Biochemist: The target is a ProQ/FinO domain-containing protein from Enterobacteriaceae: MEKVKSLFPHLRAESGGFLPLKIGITNDFAAFLTEHPETELTLDEWSCAISCITTRQVYLLRTAVAGIPRYGLDGLPAGQVSECDAQNARRWLAVREKQKLKMKTMQEQTASTEKIER

The starting antibody Fv, numbered sequentially along its heavy (HC) and light (LC) chains, is: VH: QVQLQESGPGLVAPSQSLSITCTVSGFSLTRYPVNWVRQPPGKGLEWLGMIYLDGKAVYNSALKSRLSISKDNSKSQVFLKMNSLHTDDTARYYCARLYDLRFDYWGQGTTLTVSS VL: DIVLTQSPASLSASVGETVTITCRASGNILKALAWYQQKQGKSPQLLVYYASKLADGVPSRFSGSGSGTQYSLKINSLQPEDFGSYYCQHIFRHPFTFGGGTKLEIK

Structure prediction before any mutation:
Amino acid sequence: MEKVKSLFPHLRAESGGFLPLKIGITNDFAAFLTEHPETELTLDEWSCAISCITTRQVYLLRTAVAGIPRYGLDGLPAGQVSECDAQNARRWLAVREKQKLKMKTMQEQTASTEKIER
Amino acid sequence: QVQLQESGPGLVAPSQSLSITCTVSGFSLTRYPVNWVRQPPGKGLEWLGMIYLDGKAVYNSALKSRLSISKDNSKSQVFLKMNSLHTDDTARYYCARLYDLRFDYWGQGTTLTVSS
Amino acid sequence: DIVLTQSPASLSASVGETVTITCRASGNILKALAWYQQKQGKSPQLLVYYASKLADGVPSRFSGSGSGTQYSLKINSLQPEDFGSYYCQHIFRHPFTFGGGTKLEIK
Repeated sequence: MEKVKSLFPHLRAESGGFLPLKIGITNDFAAFLTEHPETELTLDEWSCAISCITTRQVYLLRTAVAGIPRYGLDGLPAGQVSECDAQNARRWLAVREKQKLKMKTMQEQTASTEKIER
Repeated sequence: QVQLQESGPGLVAPSQSLSITCTVSGFSLTRYPVNWVRQPPGKGLEWLGMIYLDGKAVYNSALKSRLSISKDNSKSQVFLKMNSLHTDDTARYYCARLYDLRFDYWGQGTTLTVSS
Repeated sequence: DIVLTQSPASLSASVGETVTITCRASGNILKALAWYQQKQGKSPQLLVYYASKLADGVPSRFSGSGSGTQYSLKINSLQPEDFGSYYCQHIFRHPFTFGGGTKLEIK
């Protein structure tokens, strides 16, 4: 994630995290790598970072309302959140909220396990 | 230097129609959604609707049958039309830009009075 | 629709005091909440978004907090220019409803 922030600062939201991303932005990054072979971020690292970014609560929240702009690598709007994507994001937000409640009720018995995680 | 400015007729008779124009500068309507909000005298703020980048709109359900929001990207204008006015529609009408979980810029508002 | 309930509806305070305004949502809005200040005869101006982020140019004596359904705006060391009305708003889903407002008056 830090390498993506450094390479593409215009994709960062002022409130933290990332603005909604253009559909197909990974293809745009693949083309960017062809033109900038010196880039110290691989396509695999990019894909991993994008997966992390797009599953975070604040990102899902930004995509939970239809009509919100999506942004390409150049920082310009390229499309918008569809109704389908907004409903999907709201569904995932609800799932995440239920998981937080279940995890919180069990957390006293699992404190030592979290330190092994990345 | 983002600016929004509303303009409208000021005074309108009941049962007539309203058309208010929001003229924007310092940003493109192809890049930011615009919202309409009204405020009756001495009352709170009421969201009316939003126009998307592609020109589709979503409306406050209580007013949906009487509202129409449209825009002209080349003129940097957003239009609010309301039919079948009654005195309860007397309010100050604002347009506001939506960006990243907030209305970051507002127009100064234009007052509509519905009176015979 | 998400309903936002602000309290108090009005509040009197003196310059130098600290005040807190609350906004309760009828459902979880996941910090998708903004606060606006409206001075008499003027348009609303953004103070806080995403529950706790200060807008550019807003003095640090303003702070927002909260999560889930409970949110607050705190104003430390009130200044004469802080008197006016305050509104919360959510951007969680349409319609983007506002709270009923809080009028802050000088004592």

Structural biologist: All structures and binding effects here are computed rather than measured.

Biochemist: In round one, is HC Y52→W + LC Y49→R a gain, a loss or neutral for binding?

Structural biologist: A large predicted loss. Originally, HC Y52 in CDR-H2 rests against target A66, G67 and Q80, and framework LC Y49 meets target S15. The variant has no reliable pose, so I cannot separate added bulk from added charge. The starting design remains our template.

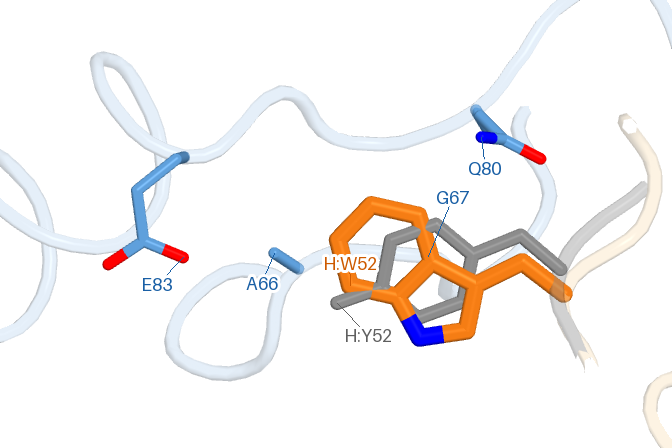
HC Y52→W beside target A66, G67, Q80 and E83, with the old side chain gray, the new one orange and target residues blue. Each close-up shows one of several predicted models, with close polar atoms joined by dashes; the text counts only contacts that most of the models share.

Biochemist: Is the LC K53→T variant a poorer binder than the template?

Structural biologist: No, it is predicted to bind better and becomes the template. Both side chains touch target S15 from CDR-L2, while HC D100 loses its hydrogen bond to that serine. Threonine is shorter and uncharged, but the contacts do not explain the gain.

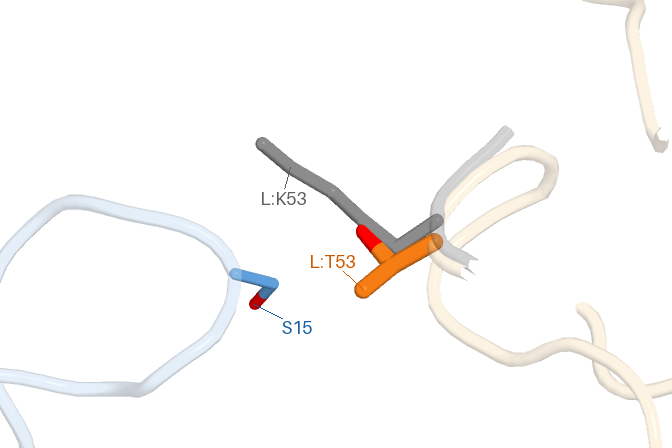
LC K53→T beside target S15.

Biochemist: In the model, does LC A32→Y + LC I91→K tighten or loosen the complex?

Structural biologist: It loosens it greatly, leaving no dependable pose. In the template, LC A32 in CDR-L1 sits against target L61, and LC I91 in CDR-L3 grazes target V65. A large ring or a charge may fit these nonpolar spots poorly.

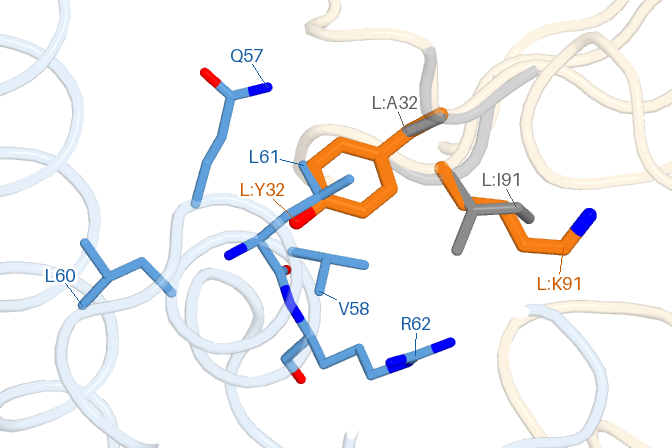
LC A32→Y + LC I91→K laid onto the earlier pose, with target Q57, V58, L60, L61 and R62.

Biochemist: True or false: HC Y99→A binds less tightly than the template.

Structural biologist: True, far less tightly in the prediction. This CDR-H3 tyrosine only brushes target L19 and Y71, and alanine makes no lasting contact. HC D100 regains its bond to target S15, but HC Y52 leaves target Q80, and HC L101 and LC Y50 leave target L61. The ring may brace the surrounding loops.

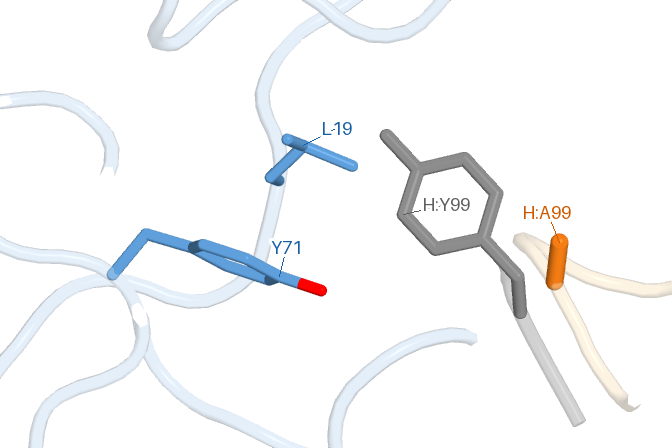
HC Y99→A beside target L19 and Y71.

Biochemist: Assume LC A32→L is introduced. Is binding predicted to drop?

Structural biologist: Yes, sharply. Leucine still meets target L61, LC F92 reaches target R90, and HC D100 bonds to target S15. However, packing is lost between HC D100 and target L19, LC Y50 and target V58, and LC T53 and target S15. The extra bulk probably shifts how the antibody sits.

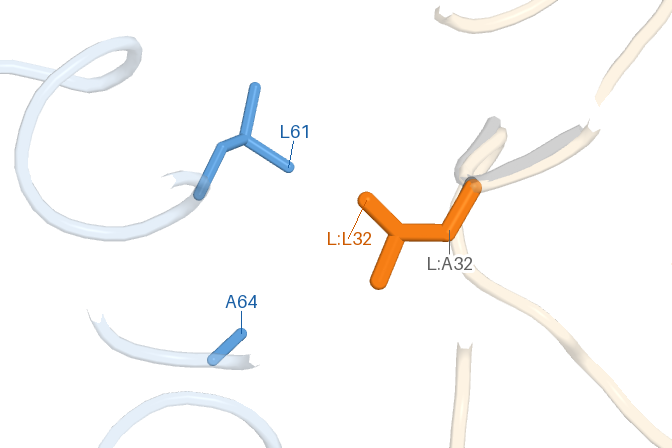
LC A32→L with target L61 and A64, the old binder laid onto the new pose.

Biochemist: How would binding shift with HC Y52→S + HC D54→E?

Structural biologist: It is expected to weaken. Serine keeps target G67 but gives up the ring's contacts with A66 and Q80. Glutamate, also in CDR-H2, preserves aspartate's packing and hydrogen bond with target Q80 and adds a backbone bond. Losing the ring is a plausible cause, though neither mutation is tested alone.

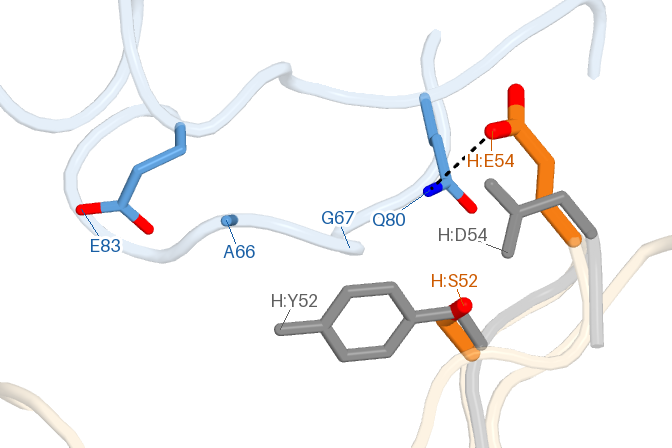
HC Y52→S + HC D54→E beside target A66, G67, Q80 and E83.

Biochemist: How would you label HC D100→S: gain, loss or neutral?

Structural biologist: A large computed loss. This CDR-H3 aspartate lies against target L19 and forms a salt bridge with R62 on a target helix. Neutral serine cannot replace that charge pairing, which may be why the variant cannot be placed with confidence.

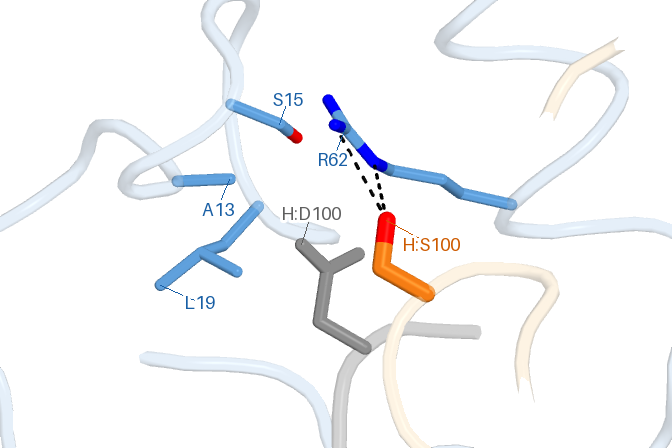
HC D100→S beside target A13, S15, L19 and R62.

Biochemist: Does HC D54→V make a poorer binder than the template?

Structural biologist: Yes, a much poorer one by prediction. Aspartate hydrogen-bonds to Q80 on a target strand, which valine's nonpolar side chain cannot do. That could account for it, although there is no trustworthy pose to inspect.

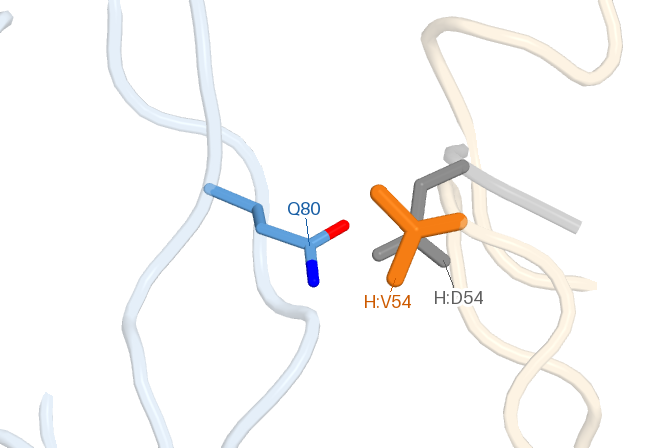
HC D54→V beside target Q80.

Biochemist: Does LC F96→Y tighten or loosen the modelled complex?

Structural biologist: It loosens it severely. The CDR-L3 phenylalanine leans on target V65, whereas tyrosine yields no convincing arrangement. Its added hydroxyl may lack room or a polar partner there.

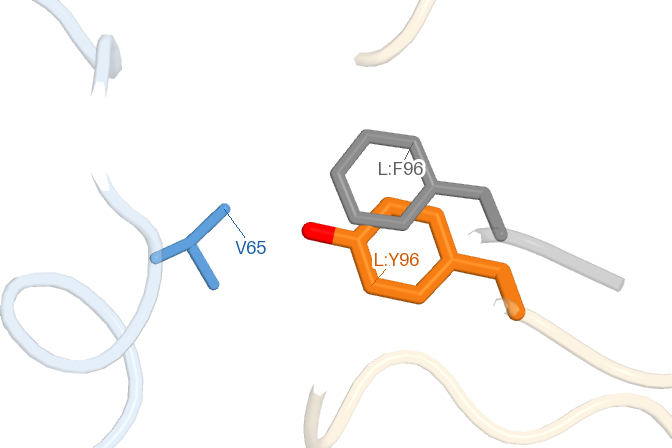
LC F96→Y beside target V65.

Biochemist: True or false: HC R31→Y + LC L30→Y binds less tightly than the template.

Structural biologist: False; it is predicted to bind more tightly, and both mutations join the template. In CDR-H1, HC Y31 keeps arginine's contact with target P77 and adds L76. In CDR-L1, LC Y30 covers target L93 and E97, as leucine does. Elsewhere, LC F92 gains target A64 and R90, and LC R93 also reaches that arginine. Broader packing probably helps, but neither mutation can take sole credit.

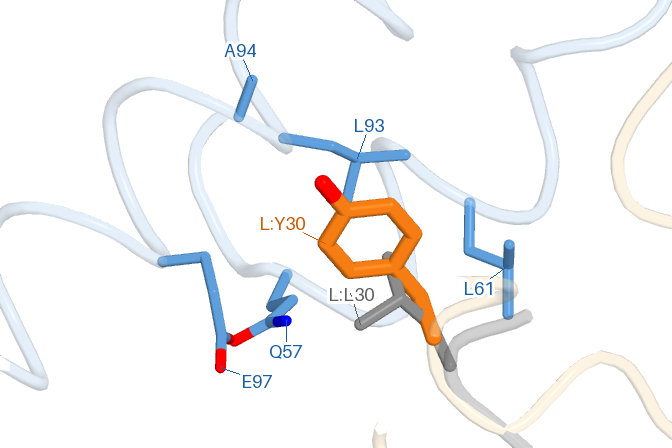
LC L30→Y beside target Q57, L61, L93, A94 and E97.

Biochemist: Suppose the next round brings HC R102→S. Does predicted binding fall?

Structural biologist: Yes, it falls. The CDR-H3 arginine forms a salt bridge with target E14, while serine finds no stable partner. HC D100 also trades packing against target L19 for a hydrogen bond to S15. The charge pair appears useful.

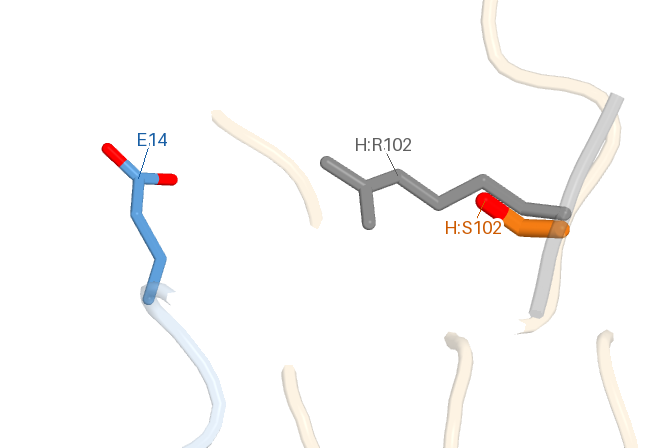
HC R102→S beside target E14.

Biochemist: What happens to binding if the template takes on LC Y30→K?

Structural biologist: It weakens greatly in the model. Lysine retains target L93 and replaces the ring's packing against E97 with a salt bridge. Yet LC F92 loses target A64 and R90, and LC R93 loses that arginine too. The ring seems to support neighboring contacts worth more than the new charge pair.

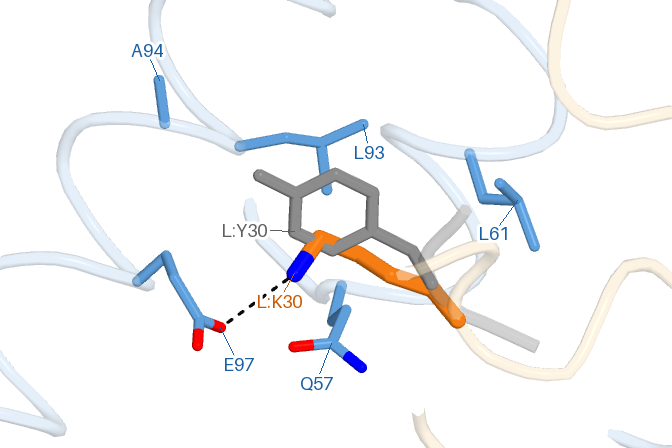
LC Y30→K beside target Q57, L61, L93, A94 and E97.

Biochemist: Gain, loss or neutral for HC D54→F + LC Y30→L?

Structural biologist: A large predicted loss, with no credible pose. Phenylalanine cannot supply aspartate's side-chain hydrogen bond to target Q80, and leucine removes the ring facing target L93 and E97. Since earlier templates tolerate that leucine and HC D54→V fares badly, I suspect the phenylalanine, though this round does not isolate it.

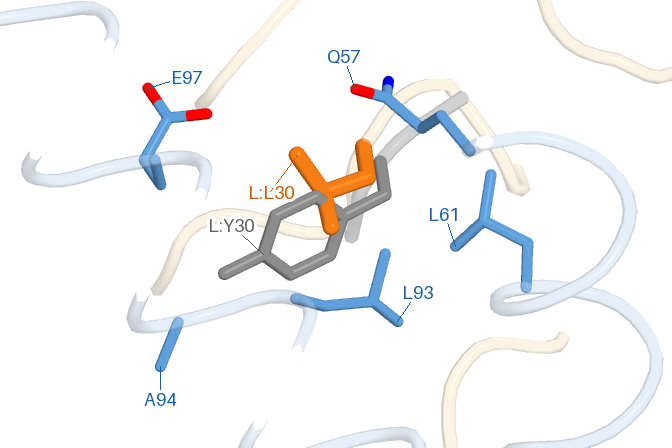
LC Y30→L beside target Q57, L61, L93, A94 and E97.

Biochemist: Is HC Y31→N + HC R102→G a poorer binder than the template?

Structural biologist: Yes, it is computed to be poorer. Asparagine holds target P77 but not L76, and glycine gives up the salt bridge to target E14. HC D100 and HC L101 also lose their packing against target L19 and R62, respectively. Either mutation could contribute.

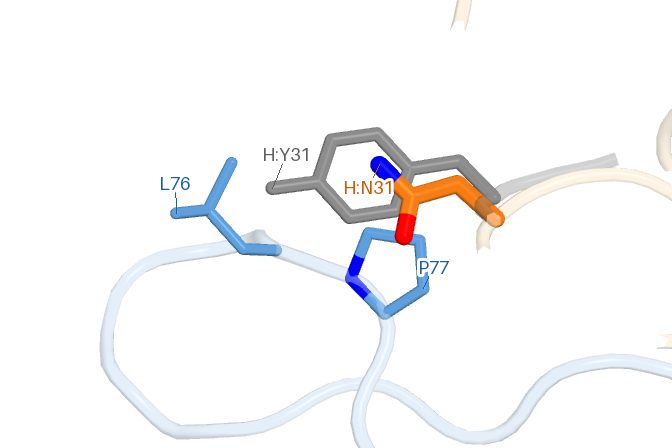
HC Y31→N beside target L76 and P77.

Biochemist: Is the modelled complex tighter or looser with HC L53→S?

Structural biologist: Much looser. This CDR-H2 leucine covers target P69 and makes a backbone hydrogen bond to target Q80. Serine still bonds to that glutamine, and HC D54 adds a backbone bond to it, but target P69 loses contact with both this position and HC P33. HC Y52 also slips off target Q80, and LC F92 off target A64. Hydrogen bonding apparently cannot make up for the lost packing.

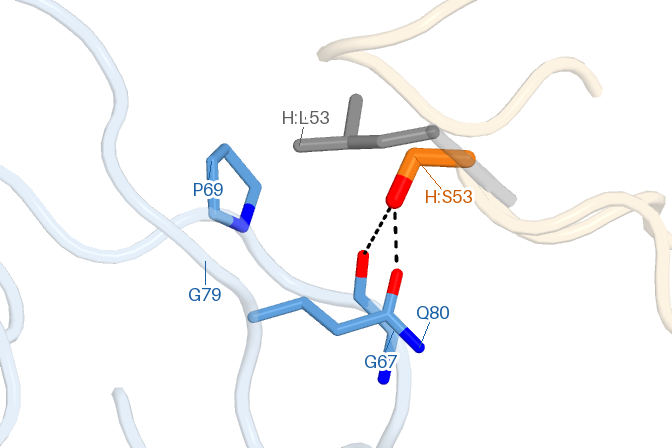
HC L53→S beside target G67, P69, G79 and Q80.

Biochemist: True or false: LC T53→S + LC I91→L binds less tightly than the template.

Structural biologist: False; predicted binding is roughly equal, so the template stays. Serine touches target S15 more lightly than threonine, leucine skims target V65 as isoleucine does, and LC F92 picks up target L93. Both mutations are conservative, which may explain the tolerance.

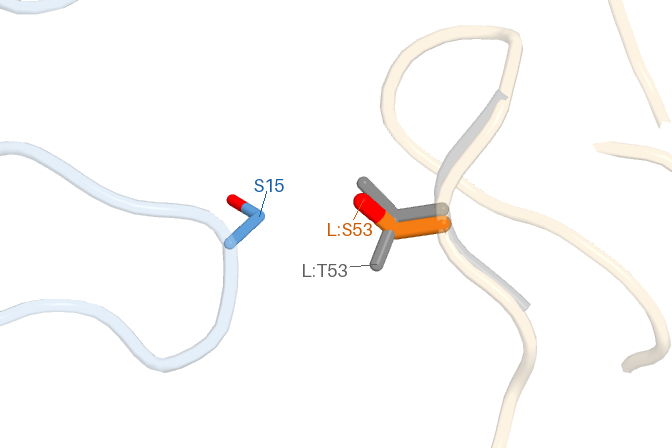
LC T53→S beside target S15.

Biochemist: Which design is best overall?

Structural biologist: The one carrying HC R31→Y + LC L30→Y + LC K53→T, predicted to bind far better than the start, with a confidently modelled interface: VH: QVQLQESGPGLVAPSQSLSITCTVSGFSLTYYPVNWVRQPPGKGLEWLGMIYLDGKAVYNSALKSRLSISKDNSKSQVFLKMNSLHTDDTARYYCARLYDLRFDYWGQGTTLTVSS VL: DIVLTQSPASLSASVGETVTITCRASGNIYKALAWYQQKQGKSPQLLVYYASTLADGVPSRFSGSGSGTQYSLKINSLQPEDFGSYYCQHIFRHPFTFGGGTKLEIK

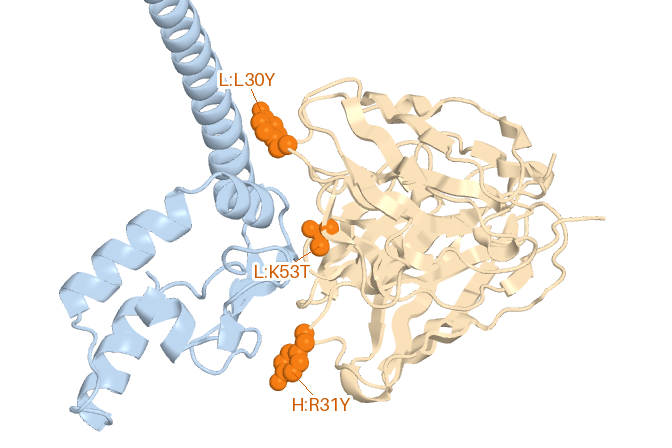
The whole final complex, with the target pale blue, the binder pale orange and side chains that differ from the start as orange spheres.

Biochemist: So what does this target want from a binder?

Structural biologist: The predictions favor broad packing held by a few polar anchors. That means aromatic rings at HC 31 for target L76 and P77, HC 52 for target A66, G67 and Q80, and LC 30 for target L93 and E97. It also means leucine at HC 53 over target P69, and phenylalanine at LC 96 against target V65. The anchors are HC D100 with target R62, HC R102 with target E14, and a hydrogen-bonding side chain at HC 54 for target Q80.

The predictions also favor keeping LC 32 small, LC 53 short and neutral, and HC Y99 in place despite its faint contact. They argue against nonpolar residues at HC 54, a hydroxyl on the LC 96 ring, and trading packing at LC 30 or HC 53 for a salt bridge or hydrogen bond.